The target was an AraC family transcriptional regulator from Cytophagales, possibly just one domain of it. The site combined a helical stretch with neighbouring strands, and the binder was a 116-residue nanobody.

Target sequence: MKLLSITDFKDYSFDKKCDVVTIYSNYIMHREFPNGKAYLYHTGSFFIEVLYSSLHRKIQTINAFDDVRMLAPYAETVSLADLNF

Starting nanobody: EVKLVESGGGLVQPGGSLRLSCAASGSLSRFFIVGWYRQTPGKQRDLVADILNSGNTNYGDSVKGRFTISRDNTKNTVYLQMNSLKPEDTAVYYCYGLYSSNKDYWGQGTQVTVSS

Residues were numbered sequentially along each chain, not by an antibody scheme. The helical side of the site included Phe14, Asp15, Cys18, Asp19, Val21, Thr22 and Ile23. The strands supplied Tyr27, Tyr39, Tyr41, Val50, Tyr52 and Ile59, along with the basic Lys37, Arg57 and Lys58. All structures and binding outcomes here came from computational prediction, and none was measured experimentally. Each mutant was built on and compared with the working design, the best sequence up to that point.

N53Y+N102W was predicted to destabilize the complex severely. Binder Asn53 in CDR2 had hydrogen-bonded to the backbone of target Thr22. Asn102 in CDR3 had lain against target Phe14, Lys58 and Ile59, hydrogen-bonding with the latter two. The mutant could not be placed reliably, and either bulky ring may have been too large for its site.

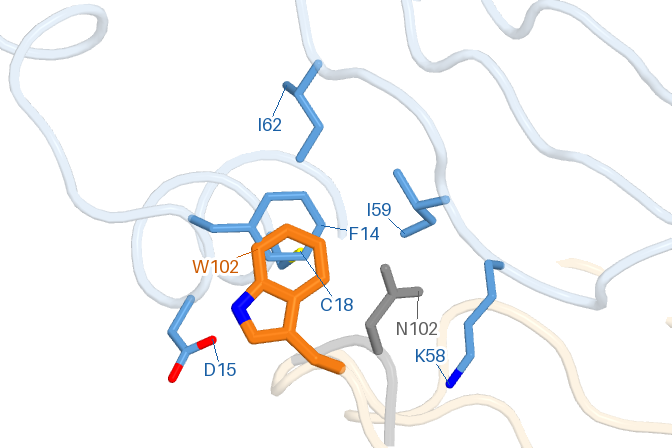
N102W overlaid on the earlier pose near target Phe14, Lys58 and Ile59, with the old side chain gray, the new one orange and target residues blue. The close-ups each come from a single predicted structure, whose polar contacts are dashed; some don't hold up in repeat predictions, and the text doesn't count them.

N58I sharply reduced predicted binding. Binder Asn58 in CDR2 had only grazed target Lys37, yet isoleucine left no dependable pose. A polar group may suit the lysine's surroundings better, but so faint a contact did not explain so large a loss.

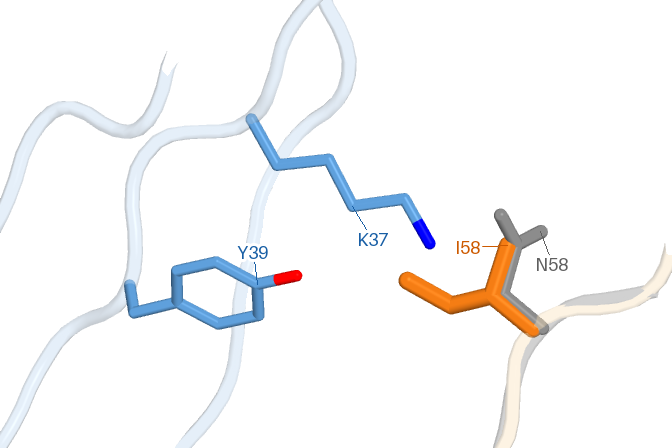
N58I overlaid on the earlier pose, with target Lys37 and Tyr39.

With I33T+S54V, predicted affinity decreased. Binder Ile33 in CDR1 had rested on target Tyr52, whereas the smaller, more polar threonine made no lasting contact. Val54 in CDR2 met target Tyr27 as serine had, and binder Phe32 lost target Val21. Poorer nonpolar packing by CDR1 was a plausible cause.

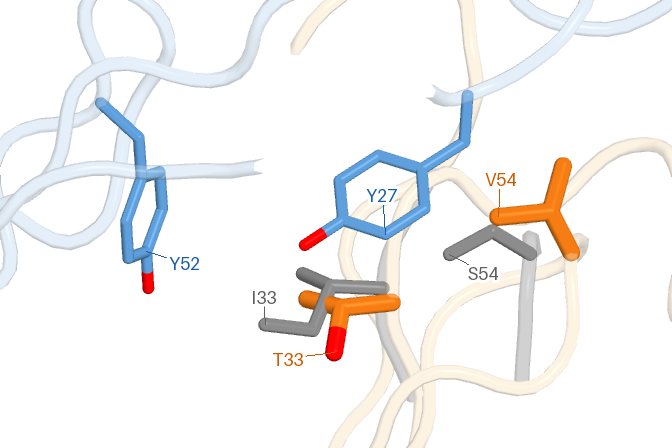
I33T+S54V with target Tyr27 and Tyr52.

R30G+N56D was predicted to weaken binding. Glycine removed the CDR1 arginine's salt bridge to target Asp19 and its contact with Ile23. In CDR2, Asp56 traded a hydrogen bond and packing with target Tyr27 for a salt bridge to Lys37. Binder Phe32 also lost target Val21, and Asn53 lost its bond to Thr22. The new charge pair apparently did not cover these losses.

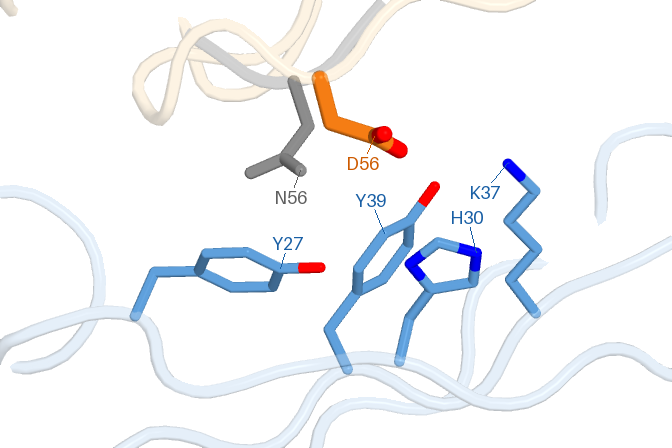
N56D with target Tyr27, His30, Lys37 and Tyr39.

For F32M+S54M, predicted affinity fell steeply. Binder Phe32 had sat among target Val21, Thr22, Tyr39, Tyr41, Val50, Tyr52 and Ile59, while Ser54 had touched Tyr27. No trustworthy pose emerged. Flexible methionine probably filled that largely hydrophobic pocket less well than a flat ring, though Met54 could also have contributed.

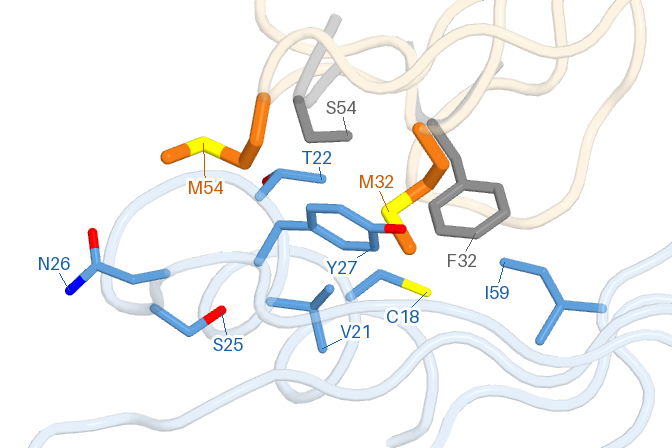
F32M+S54M with nearby target residues including Val21, Thr22, Tyr27 and Ile59.

I33L+N53S was predicted to stabilize the complex. Binder Leu33 kept the contact with target Tyr52, while Ser53 gave up the hydrogen bond to target Thr22 and only brushed it. The contacts did not explain the gain, although leucine's different branching or serine's smaller size may have eased the fit. Both mutations entered the working design.

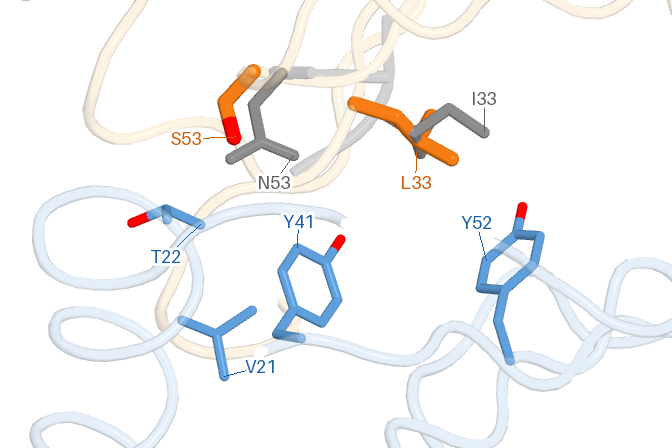
I33L+N53S with target Val21, Thr22, Tyr41 and Tyr52.

Predicted binding was reduced by L52F+L98E. Binder Leu52 in CDR2 had contacted target Tyr39, and Leu98 in CDR3 had contacted Tyr52, Lys58 and Ile59. The nanobody now adopted another pose, with its Phe52 against target Ser53, His56 and Gln60. Its Glu98 lay along target Phe33, Pro34 and Asn35, hydrogen-bonding to the asparagine. Added bulk or a charge on a nonpolar patch may have disfavored the original orientation.

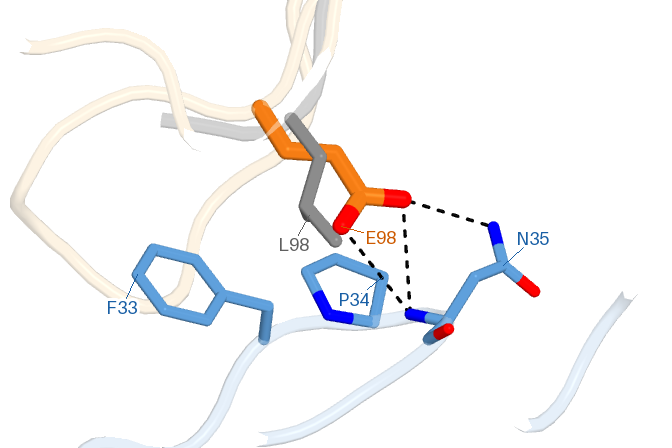
L98E with target Phe33, Pro34 and Asn35, the old binder overlaid on the new pose.

S29T+F32L was predicted to weaken binding greatly. Binder Ser29 in CDR1 had only skimmed target Thr22 and Ile23, whereas Phe32 had occupied the pocket. With no reliable pose to inspect, the likelier explanation was that leucine, though hydrophobic, lacked the ring's size and shape.

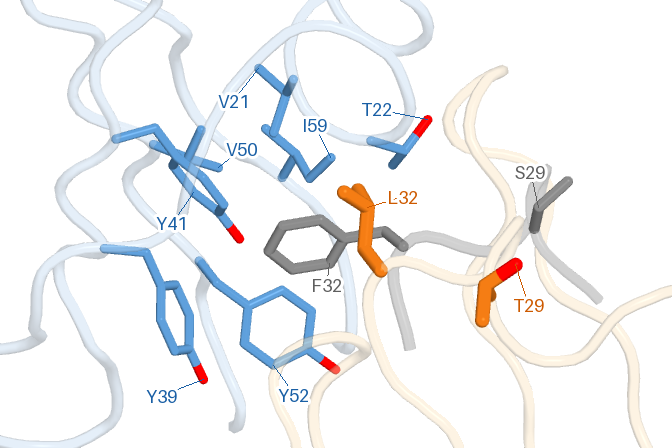
S29T+F32L with target pocket residues including Tyr39, Val50, Tyr52 and Ile59.

F32Y+L52D also produced a large drop in predicted affinity, and its placement was uncertain. Tyrosine added a hydroxyl to the binder's pocket-filling ring, and aspartate put a charge where leucine had met target Tyr39. Either could have been costly to bury away from water.

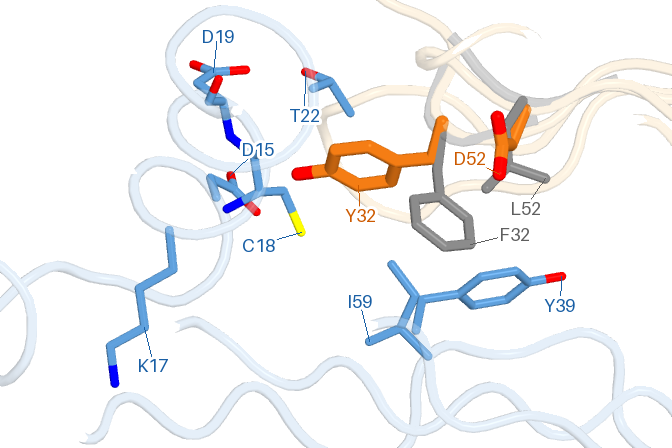
F32Y+L52D overlaid on the earlier pose, with target residues including Cys18, Thr22, Tyr39 and Ile59.

F31Y+F32N was predicted to destabilize the complex strongly. Binder Phe31 in CDR1 had made only glancing contact with target Thr22. No credible pose was found, plausibly because the small, polar Asn32 was a poor match for the hydrophobic pocket.

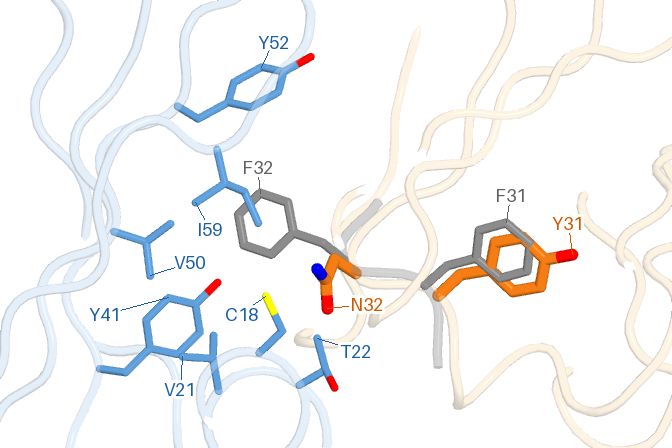
F31Y+F32N overlaid on the earlier pose, with target residues including Val21, Val50, Tyr52 and Ile59.

With S29R+F31Y, predicted binding was essentially unchanged. Binder Arg29 hydrogen-bonded to target Thr22 through its backbone, which requires no particular side chain, and Tyr31 stayed as peripheral as phenylalanine had been. This tolerance pointed to Asn32 as the problem in the preceding mutant. Neither mutation was kept.

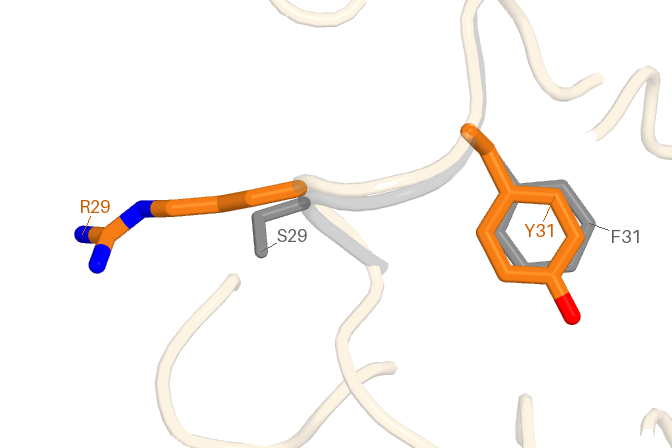
S29R+F31Y, with no target residue close enough to be drawn.

N56V+S100R was predicted to strengthen binding. Binder Val56 lost the hydrogen bond to target Tyr27 but still lay against its ring. In CDR3, Ser100 had hovered at the edge of the target helix, whereas arginine reached Cys18 and Asp19 and formed a salt bridge with the aspartate. Binder Phe32 lost target Thr22. Charge complementarity was a likely benefit, though valine's share was unresolved, and both mutations were carried forward.

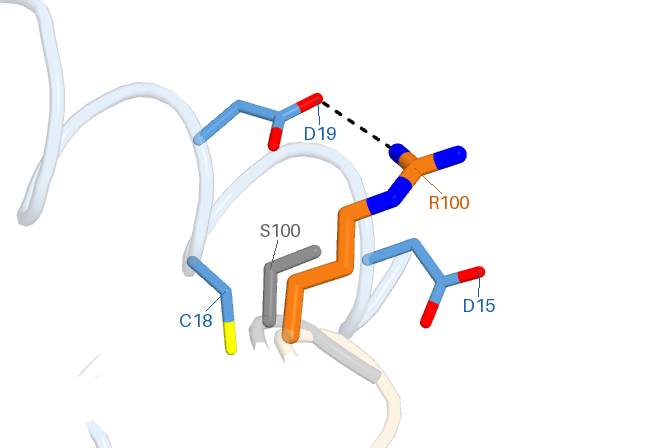
S100R with target Asp15, Cys18 and Asp19.

R100D decreased predicted affinity. The salt bridge disappeared, and the binder's new carboxylate sat near target Asp15 and Asp19, where repulsion would be expected. Binder Ser29 and Ser53 lost their interactions with target Thr22, while Arg30 regained Ile23 and Phe32 regained Thr22. This single mutation supported a preference for positive over negative charge here.

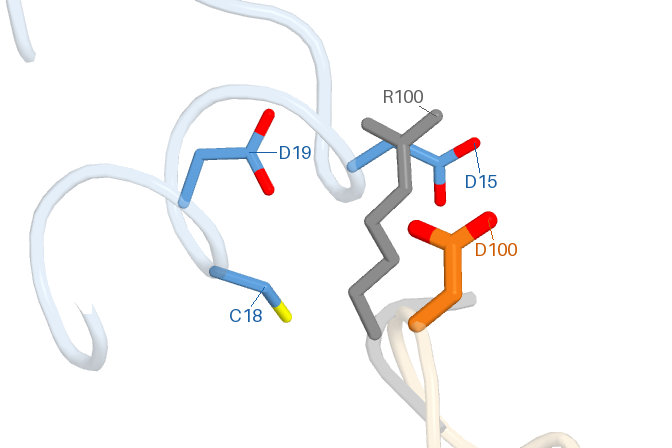
R100D with target Asp15, Cys18 and Asp19.

S54N+Y96N was predicted to weaken binding substantially. Binder Asn54 retained the contact with target Tyr27. Tyr96 in CDR3 had lain along target Arg57 and hydrogen-bonded to its backbone, but the shorter asparagine scarcely reached it. Binder Asp104 gained a salt bridge to Arg57, while Asn102 lost its backbone bond to target Lys58. Loss of the tyrosine seemed the more probable cause.

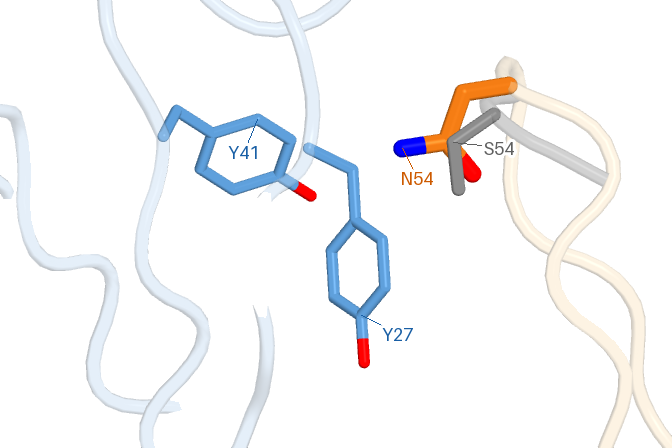
S54N with target Tyr27 and Tyr41.

Predicted binding was improved by S101G. Like serine before it, the CDR3 glycine only lightly touched target Phe14 and Asp15, now also brushing Cys18, and binder Phe32 recovered its contact with target Val21. Removing the side chain may have let the loop settle more comfortably beside the helix. Gly101 joined the working design.

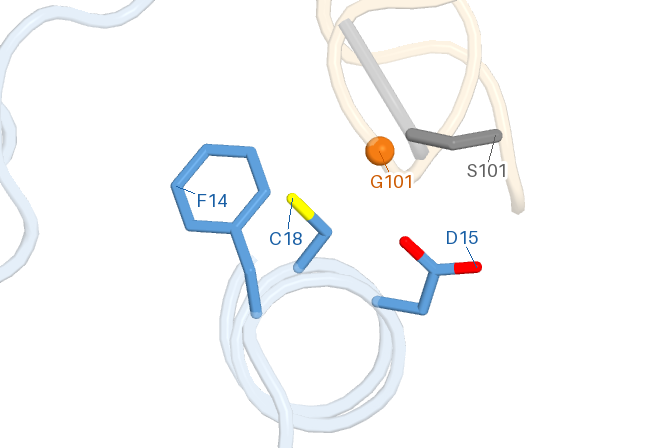
S101G with target Phe14, Asp15 and Cys18.

Under S29D+G101H, predicted affinity decreased markedly. Binder His101 contacted and hydrogen-bonded to target Asp15, but Arg100 lost its packing with that residue and Phe32 lost target Val21. Binder Asp29 lacked the backbone bond to target Thr22 that serine had by then been making. Histidine may have crowded the loop, or aspartate may have been unwelcome near the acidic helix.

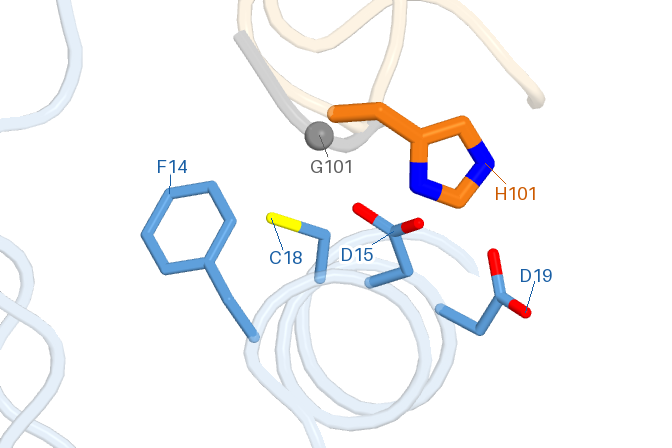
G101H with target Phe14, Asp15, Cys18 and Asp19.

Y96M+L98N was predicted to destabilize the complex considerably. Binder Met96 lost the tyrosine's hydrogen bond and only grazed target Tyr52 and Arg57. Asn98 exchanged leucine's packing against target Tyr52 and Lys58 for a bond to the Arg57 backbone. New hydrogen bonds joined binder Gly101 to target Ile59 and binder Asn102 to target Asp15. However, Asn102 lost its Lys58 contact and Ile59 bond, and Arg100 lost packing with target Asp19. The new polar contacts apparently could not replace the original fit.

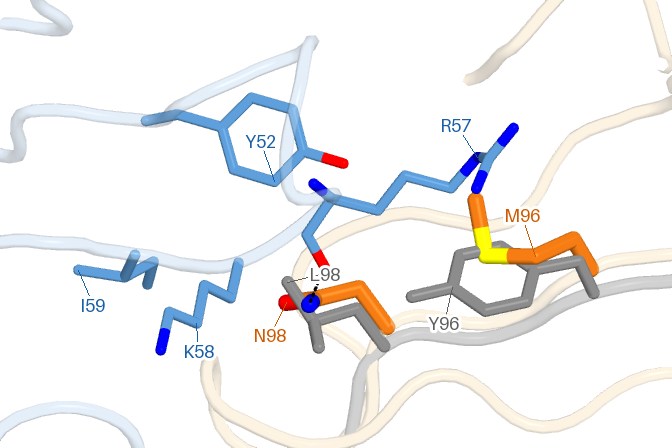
Y96M+L98N with target Tyr52, Arg57, Lys58 and Ile59.

The best design overall carried I33L+N53S+N56V+S100R+S101G. Its predicted binding was far better than that of the starting nanobody, and its interface was modelled with confidence.

Final sequence: EVKLVESGGGLVQPGGSLRLSCAASGSLSRFFLVGWYRQTPGKQRDLVADILSSGVTNYGDSVKGRFTISRDNTKNTVYLQMNSLKPEDTAVYYCYGLYRGNKDYWGQGTQVTVSS

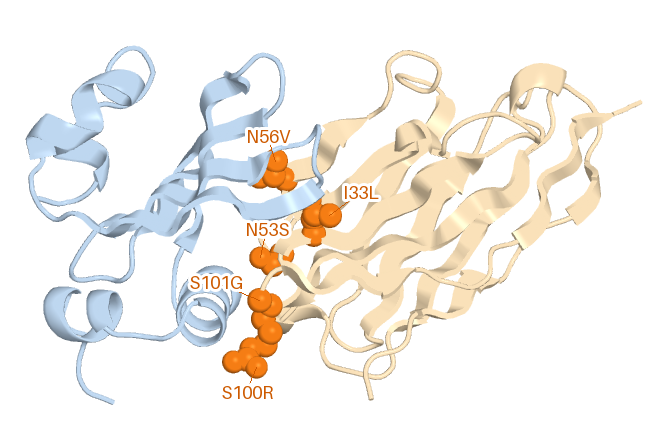
The final complex, with the target pale blue, the binder pale orange and side chains that differ from the start as orange spheres.

The predictions favored phenylalanine at binder position 32, in the pocket formed by target Val21, Thr22, Tyr39, Val50, Tyr52 and Ile59. Every mutant replacing it fared far worse, although each also carried another mutation. Around it, they favored leucines at binder positions 33, 52 and 98, covering target Tyr39 and Tyr52. The acidic helix was best matched by binder Arg30 and Arg100, both paired with target Asp19 and the latter also with Asp15, with glycine preferred at 101.

Along the strands, the favored design kept binder Tyr96 on target Arg57, flanked by framework Tyr37 and Trp106, and binder Asn102 bonded to the target Ile59 backbone. In CDR2, small Ser53 met target Thr22, Ser54 and Val56 met Tyr27, and polar Asn58 hydrogen-bonded to Lys37. The predictions argued against acid at binder position 100 and isoleucine at 58. Less directly, from paired mutations, they also argued against bulk at 53, 101 or 102, and against trading the packing at 32, 33, 52, 96 or 98 for polar groups, even where new hydrogen bonds appeared.